A protein surface that mixes exposed strands with loops poses an awkward chemical problem. A binder has to cover greasy side chains, yet any polar group it buries along the way gives up water and needs a new partner. Our example is a DUF3168 domain-containing protein from Curtobacterium, possibly just one domain of it, and we approach it with a 69-residue minibinder. The structures and outcomes here all come from computation, not from an assay.

The target sequence is: MSPRTERAQQIADLIDNAVRTDGLDGVLVTINGLEVPQGAPDGAVIILPPRLTFPTYHQTEATWELLVTAGPVDNHIVAWDRIDSIVAAIAPGLDVTVAEPASFAPNAGPPLSAYLLTYTDPE

The starting binder is: MALYKIIAFYYDKNDEPRVLEDRFRVPSSGSSEEEDVEEVKRKFMRYFRRREKKDGAYGLVLFIIKLSN

Here is the predicted structure of the unmutated complex.
């Protein structure tokens, strides 16, 4: 397992613990977007591939992006409330610097509301 | 111009999960975000169909994120 995949799994474990500690049952936390069910009615956090920078030749800095999404597709207020709860659970512990609205468009379904969170991990 | 990030998850011919990241610029004049997303999907799918044919890729899931102007 590469160091980045190993770190991605560590971040996933931290997020999973944070959402469970806040009582948010059923939130799927994964590094593999293929695991996200269509609609994601209880919520999902997908850890995306990081952007790497090399401030020195011995140092790597990773900027992680987290895609937070939730259903239902037909009730934006409920979806936003769920997304807000997930973000509130995870953002303080990770020192999230940016949260931007996003959407994703599956090949066969309606688009889902999402937030893209940015987290820098100095390692 | 508006910049869009795409994250594509798929399985390869060995049933292994794969991820691609790409970015597309679209003209921002007169178009809605929904129209931009559809254009980005069309541009990406043209590229990805070659990957399906050449590499046996399947099961595609797309995430399209608008980056700030």
């Amino acid at each position: 397992m590469s160091p980045r995949t190993e770190r991605a799994q560590q971040i996933a474990d931290l997020i999973d613990n944070a959402v469970r500690t806040d009582g948010l049952d059923g939130v799927l936390v994964t590094i593999n977007g293929l695991e996200v069910p269509q609609g994601a009615p209880d919520g999902a956090v997908i850890i995306l591939p990081p952007r790497l920078t090399f401030p020195t030749y011995h140092q790597t800095e990773a900027t992680w992006e987290l895609l937070v999404t939730a259903g239902p597709v037909d009730n934006h207020i409920v979806a936003w409330d769920r997304i807000d709860s997930i973000v509130a659970a995870i953002a303080p512990g990770l020192d999230v610097t940016v949260a931007e609205p996003a959407s994703f468009a599956p090949n066969a379904g309606p688009p889902l509301s999402a937030y893209l969170l940015t987290y820098t991990d100095p390692e | 111009m508006a910049l869009y990030k795409i994250i594509a998850f798929y399985y390869d011919k060995n049933d292994e999960p794969r991820v691609l990241e790409d970015r597309f610029r679209v003209p921002s004049s007169g178009s809605s975000e929904e129209e931009d997303v559809e254009e980005v999907k069309r541009k990406f799918m043209r590229y990805f169909r070659r990957r399906e044919k050449k590499d046996g890729a399947y099961g595609l899931v797309l995430f399209i994120i608008k980056l700030s102007n």

This design, which has no reliably modelled position on the target, is our first baseline. Each step makes replacements in the binder and compares the result with the current baseline.

## Step 1: Scattered positions

We begin with F to I at position 9 in the first strand, P to L at position 17 in the second, E to T at position 33 in the helix, and L to Y at position 60 in a loop. None has known contacts. The variant is predicted to bind more weakly, though neither design docks convincingly, so we have no structural explanation. We keep the starting sequence.

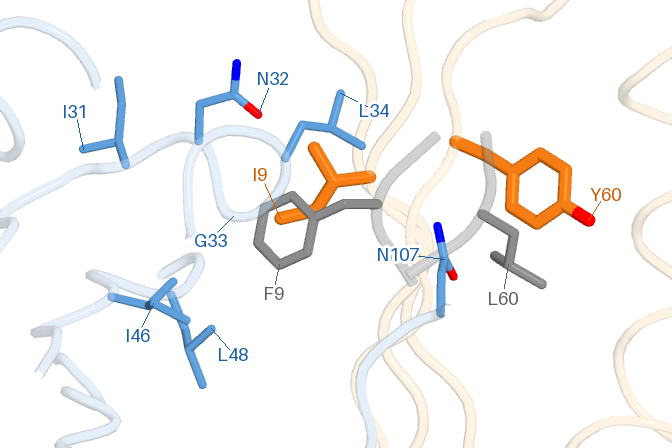
F to I at position 9 and L to Y at position 60 near target N32, L34 and L48, with old side chains gray, new ones orange and target residues blue. Only one of the repeated predictions is pictured each time, with dashes for its possible hydrogen bonds; the text counts only contacts that most of the models share.

## Step 2: Strands and helix

Now take K to R at position 5, P to V at position 17 and I to V at position 65, all in strands, with V to I at position 37 in the helix. Again we have no earlier contacts to consult. Predicted affinity rises, and this becomes the baseline.

A definite pose appears. Binder R5 forms a salt bridge with target E65, despite the positive target R51 nearby. Binder V17 rests on target N32, binder V65 meets target A102, and binder I37 grazes target S103. Removing a proline may steady the second strand, but we cannot apportion the credit.

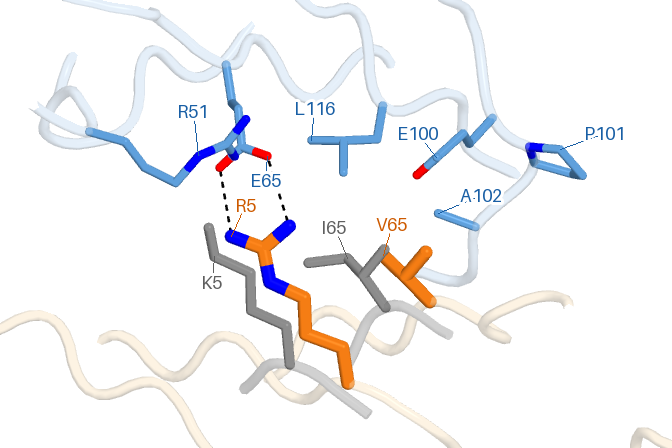
I to V at position 65 and K to R at position 5, with target R51, E65 and A102.

## Step 3: The ring at position 63

Next comes F to I at position 63, in the third strand, where the ring lies against target I46, L67 and F104. The design is predicted to bind much more tightly, and we adopt it.

Isoleucine keeps target L67 and picks up target L48, while binder V65 leaves target A102. A compact, branched hydrocarbon probably fits between these leucines better than a flat ring.

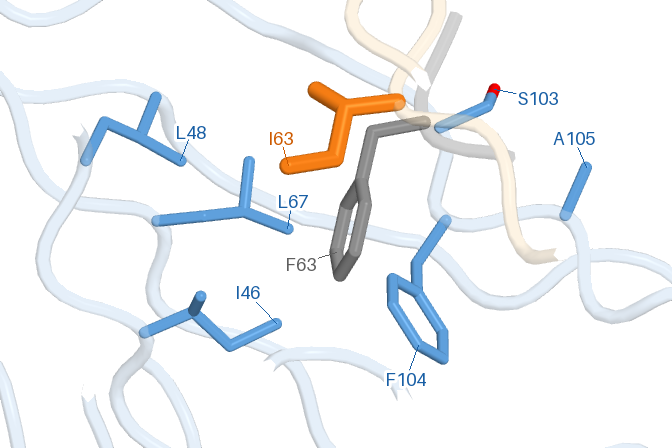
F to I at position 63, with target I46, L48, L67 and F104.

## Step 4: Along the third strand

Its neighbor hydrogen-bonds, backbone to backbone, with target S103. With I to T at position 64, predicted affinity falls, so isoleucine stays.

The hydrogen bond survives, but packing shifts. Binder I7 and I63 lose target L48, and binder V61 loses target G33; binder V17 gains target L34, and binder I63 gains target F104. Perhaps this side chain helps position the binder's sheet.

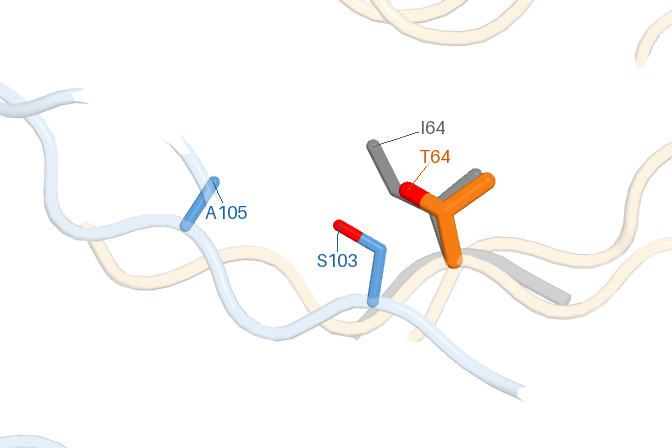
I to T at position 64, beside target S103 and A105.

## Step 5: A hydroxyl at position 63

What about I to T at position 63, which sits on target L48 and L67? This variant is predicted to bind far more weakly, and we discard it.

Threonine reaches only target L67. It is branched like isoleucine, but smaller and polar, which likely suits this oily patch poorly.

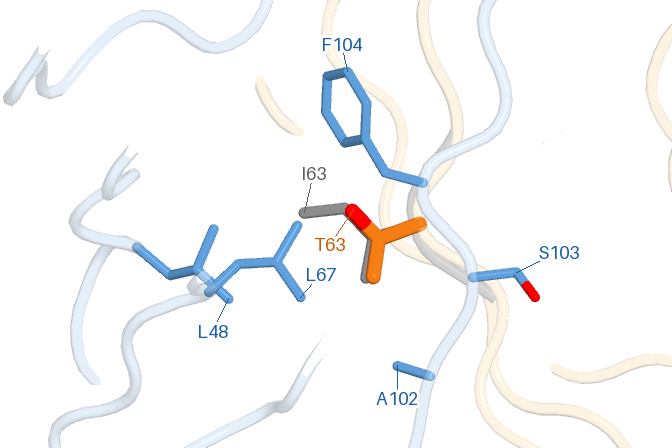
I to T at position 63, with target L48, L67 and F104.

## Step 6: Across the sheet

Here we combine R to N at position 5, F to L at position 9, V to L at position 17 and I to L at position 64. Binder R5 pairs with target E65, and binder F9 spans target N32, G33, L34, I46 and L48. Binder V17 touches target N32, and binder I64 bonds with target S103.

Predicted affinity falls sharply, and the baseline stands. No credible pose remains. Losing the charge or the broad ring could matter, but we cannot separate these effects.

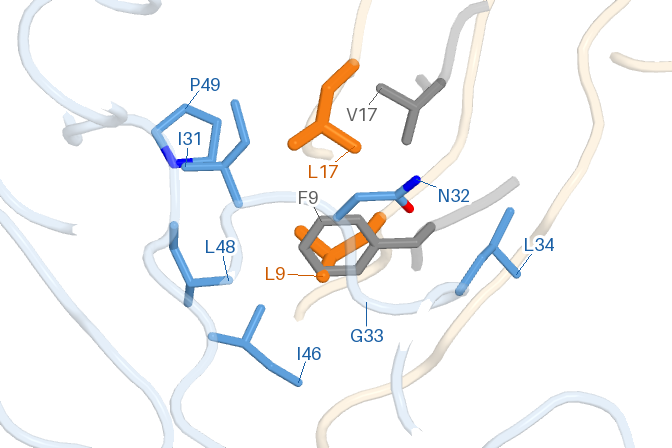
F to L at position 9 and V to L at position 17, with target N32, L34, I46 and L48.

## Step 7: Aromatic side chains

Consider Y to W at position 11 with I to Y at position 63. The first-strand tyrosine hydrogen-bonds to target N32 and covers target L34; the isoleucine sits on target L48 and L67. Much weaker binding is predicted, and we keep neither.

The complex becomes uncertain. Crowding at position 63 would fit the earlier preference for isoleucine over phenylalanine, although the tryptophan may also contribute.

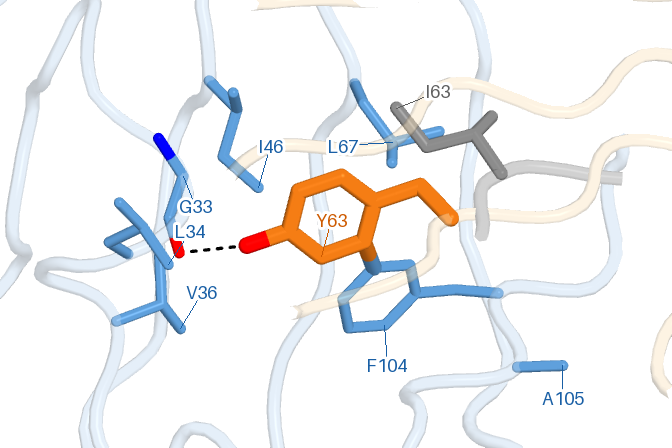
I to Y at position 63, with target I46, L67 and F104.

## Step 8: A ring at position 61

We turn to V to Y at position 61, a third-strand residue nestled among target G33, L34, F104 and P106. Predicted affinity drops steeply, so valine remains.

The binder no longer docks reliably. The likely explanation is that this enclosed spot cannot hold so large a side chain.

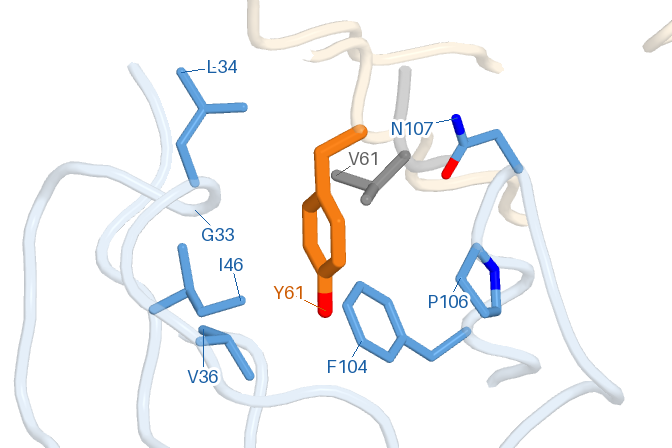
V to Y at position 61, among target G33, L34, F104 and P106.

## Step 9: Beside the target's asparagine

Now we pair Y to T at position 11 with V to N at position 17. Both old residues contact target N32, and the tyrosine also lies on target L34. The pair is predicted to bind much more weakly and is dropped.

Binder T11 only brushes target L34, and binder N17 hardly meets target N32. Together they seem to surrender packing without gaining hydrogen bonds.

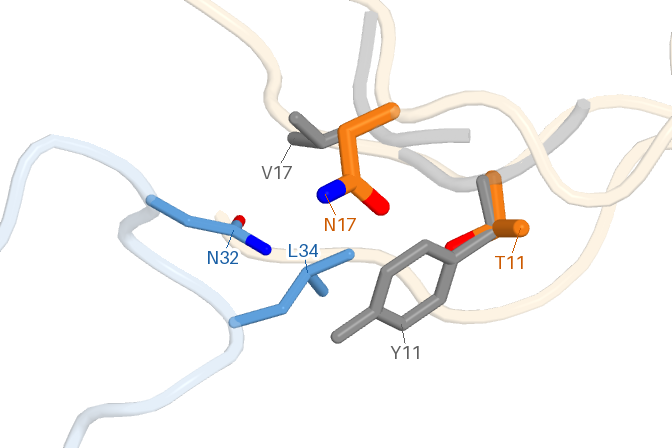
Y to T at position 11 and V to N at position 17, with target N32 and L34.

## Step 10: A hydroxyl at position 61

Back among target G33, L34, F104 and P106, we make V to S at position 61. The result is predicted to bind more tightly, giving us a new baseline.

Serine hydrogen-bonds to the backbone of target G33 and N107 while still touching target L34 and F104. In the helix, binder I37 meets target P111, and binder K41 bonds to the backbone of target A108 and G109. A small hydroxyl apparently satisfies the polar groups here and lets the target's loop settle against the binder.

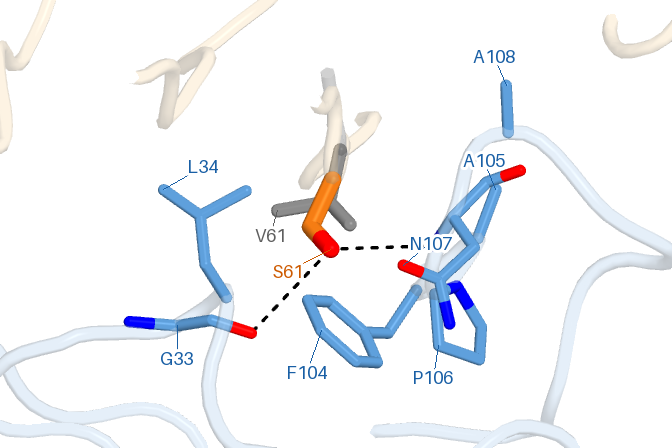
V to S at position 61, with target G33, L34, F104 and N107.

## Step 11: Moving charges

This step brings R to K at position 5, Y to K at position 10, E to L at position 21 and I to K at position 63. Binder R5 and E21 form salt bridges with target E65 and R51, respectively. Binder Y10 grazes target L34, and binder I63 now touches target L48, L67 and F104.

Predicted affinity falls a long way, and nothing carries forward. There is no dependable pose. Burying lysine among hydrocarbons is one suspect; removing the partner of target R51 is another.

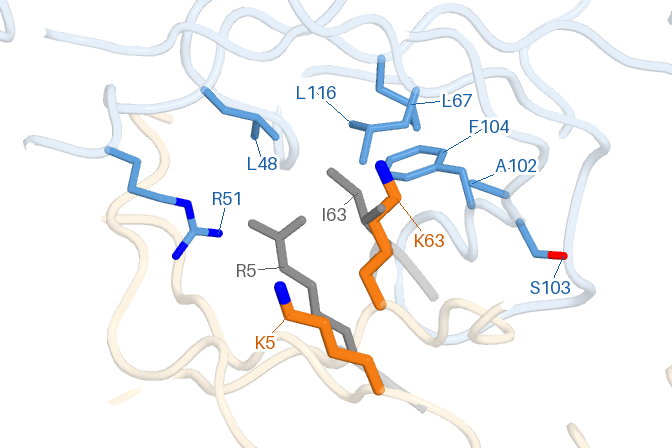
R to K at position 5 and I to K at position 63, laid onto the earlier design's pose, with target L48, R51 and L67.

## Step 12: The first strand

We try I to E at position 7 and F to M at position 9. Both old residues lie on target L48, and the ring extends across target N32, G33, L34 and I46. The prediction is for far weaker binding, so the baseline holds.

The docking becomes unreliable. A carboxylate against leucine is plausibly costly, and flexible methionine may not substitute for a ring.

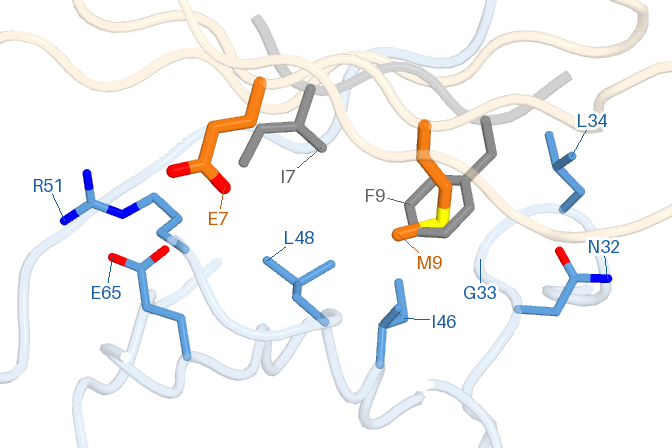
F to M at position 9 and I to E at position 7, with target L34, I46 and L48.

## Step 13: Around the binder's loop

Next are E to M at position 21, G to R at position 59, S to D at position 61 and I to D at position 64. Binder E21 pairs with target R51, and the loop glycine skims target L34. The serine bonds to target G33 and N107, the isoleucine's backbone to target S103.

Predicted affinity falls heavily, and we set these aside. No clear pose emerges. Aspartate generally favors strands poorly, though any of the replacements could be responsible.

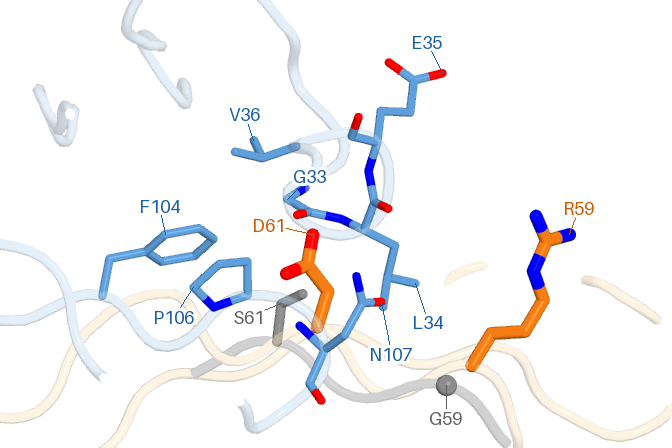
S to D at position 61 and G to R at position 59, laid onto the earlier design's pose, with target G33, L34 and N107.

## Step 14: A charge at position 64

Take I to K at position 64 alone, where the backbone pairs with target S103. This design is predicted to bind far more weakly, and isoleucine stays.

Again the backbone bond persists. Binder V65 gains target E100, but binder F9 and V17 lose target N32, and binder K41 loses target A108. As with threonine, the effect looks indirect, suggesting that a branched, nonpolar residue holds the sheet in shape.

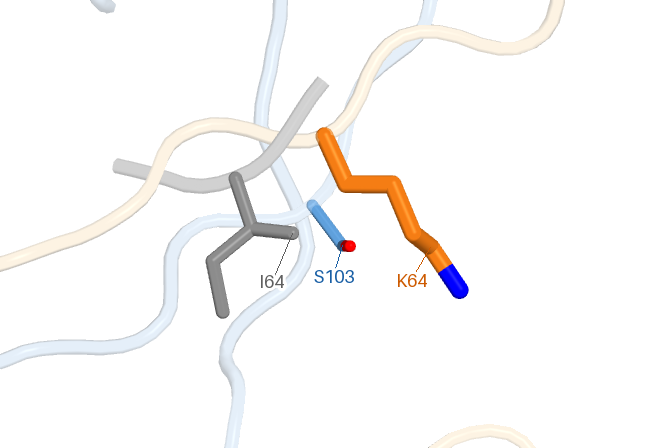
I to K at position 64, beside target S103.

## Step 15: Less bulk at position 19

In the second strand, we make V to A at position 19, which rests on target P49. A large fall in predicted affinity follows, so we retain valine.

Alanine scarcely reaches the proline. Binder I7, F9 and I37 also lose target L48, N32 and P111, respectively. This small contact may brace much of the interface.

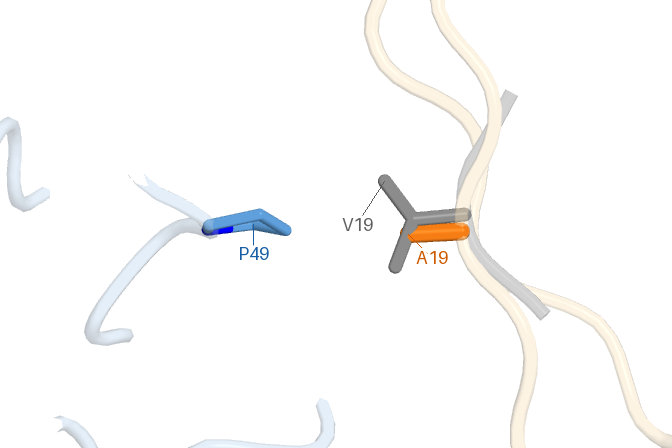
V to A at position 19, beside target P49.

## Step 16: A methyl at position 61

Now comes S to T at position 61, whose hydroxyl bonds to target G33 and N107. Binding is predicted to be weaker, and serine remains.

Threonine leans on target F104 and P106 without either hydrogen bond. Binder K41 and L60 lose their bonds to target A108, and binder E21 loses target R51. The added methyl probably keeps the hydroxyl from its partners.

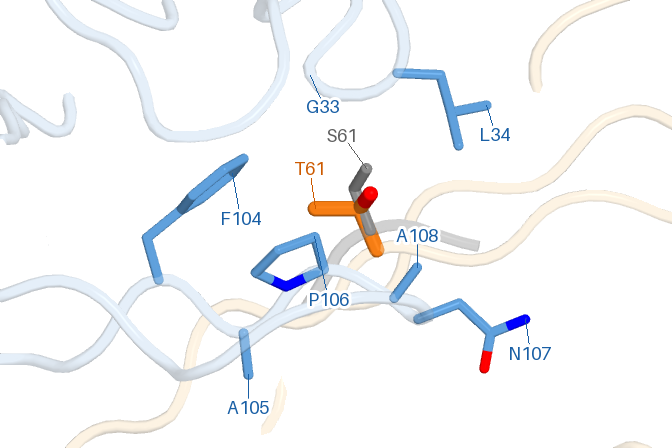
S to T at position 61, with target G33, F104, P106 and N107.

## Step 17: A hydroxyl at position 9

Consider F to Y at position 9, the ring spanning target N32, G33, L34, I46 and L48. Predicted affinity is essentially unchanged, and we stay with phenylalanine.

Tyrosine keeps these contacts except target L48, which binder I7 also loses. The hydroxyl seems tolerated without adding anything.

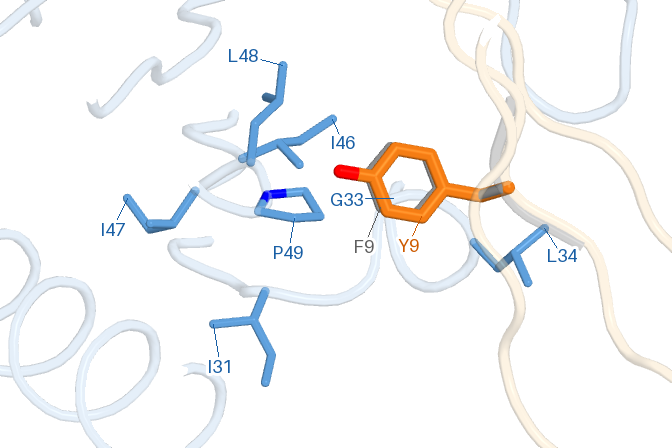
F to Y at position 9, with target G33, L34, I46 and L48.

## Step 18: The second strand

We combine V to I at position 19, on target P49, with D to V at position 22, which has no lasting target contact. Predicted affinity rises, and both join the baseline.

Binder I19 still covers target P49, and binder V22 makes no steady contact. In the helix, binder E38 gains target P111 and binder M45 gains target A108. Extra bulk at position 19 would fit the alanine result, but valine at position 22 might instead stabilize the strand.

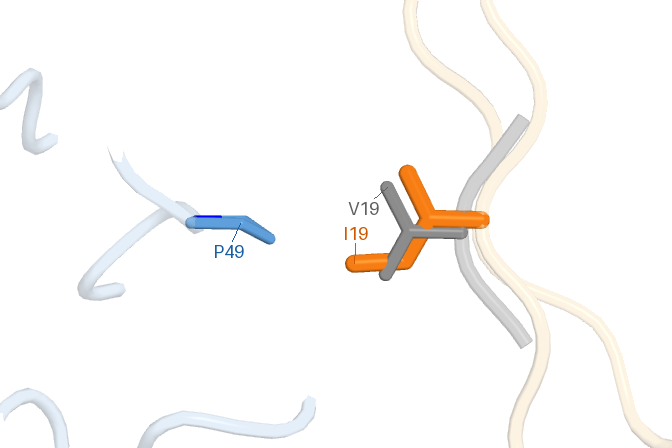
V to I at position 19, beside target P49.

## Step 19: Facing the target's loop

Here we make I to Y at position 37, K to E at position 41, S to Q at position 61 and L to V at position 62. Binder I37 touches target P111, and binder K41 bonds to target A108 and G109. The serine bonds to target G33 and N107, the leucine's backbone to target A105.

The variant is predicted to bind much more weakly, and we leave it behind. Its pose is uncertain. Glutamine may be too large and glutamate cannot donate lysine's hydrogen bonds, but neither is tested alone.

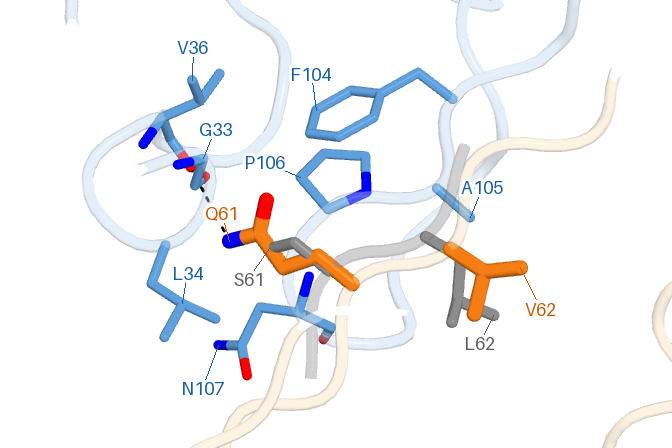
S to Q at position 61 and L to V at position 62, with target G33, F104, A105 and N107.

## What the target asks for

The best design comes from step 18 and carries the replacements of steps 2, 3, 10 and 18. It has a confidently modelled interface and is predicted to bind far more tightly than the start.

Its sequence is: MALYRIIAFYYDKNDEVRILEVRFRVPSSGSSEEEDIEEVKRKFMRYFRRREKKDGAYGLSLIIVKLSN

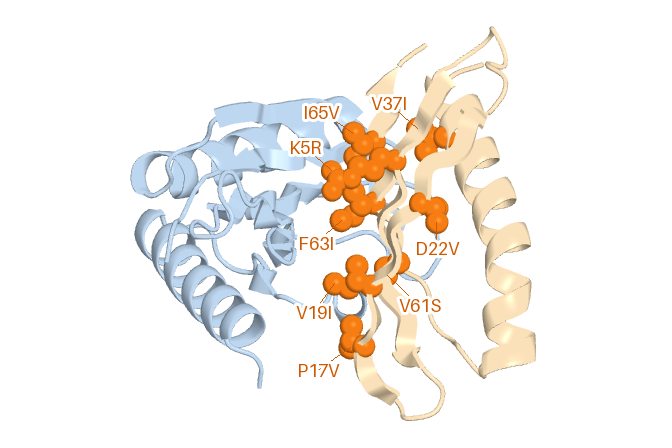
The final complex, with the target pale blue, the binder pale orange and side chains that differ from the start as orange spheres.

The predictions favor a binder whose backbone at positions 60, 62 and 64 pairs with target N107 and A108, A105, and S103, with isoleucine at position 64. They favor a nonpolar face: binder I63 and I7 at target L48, a ring at position 9, binder Y11 and V17 around target L34, and valine or isoleucine at position 19 on target P49.

Polar groups fit where they have partners. Binder S61 meets the target's backbone, binder K41 reaches its loop, and binder R5 and E21 complement target E65 and R51, although those charges are never tested singly.

The predictions argue against anything bulkier than serine at position 61, rings or polar groups at position 63, polar side chains at position 64, and trimming position 19.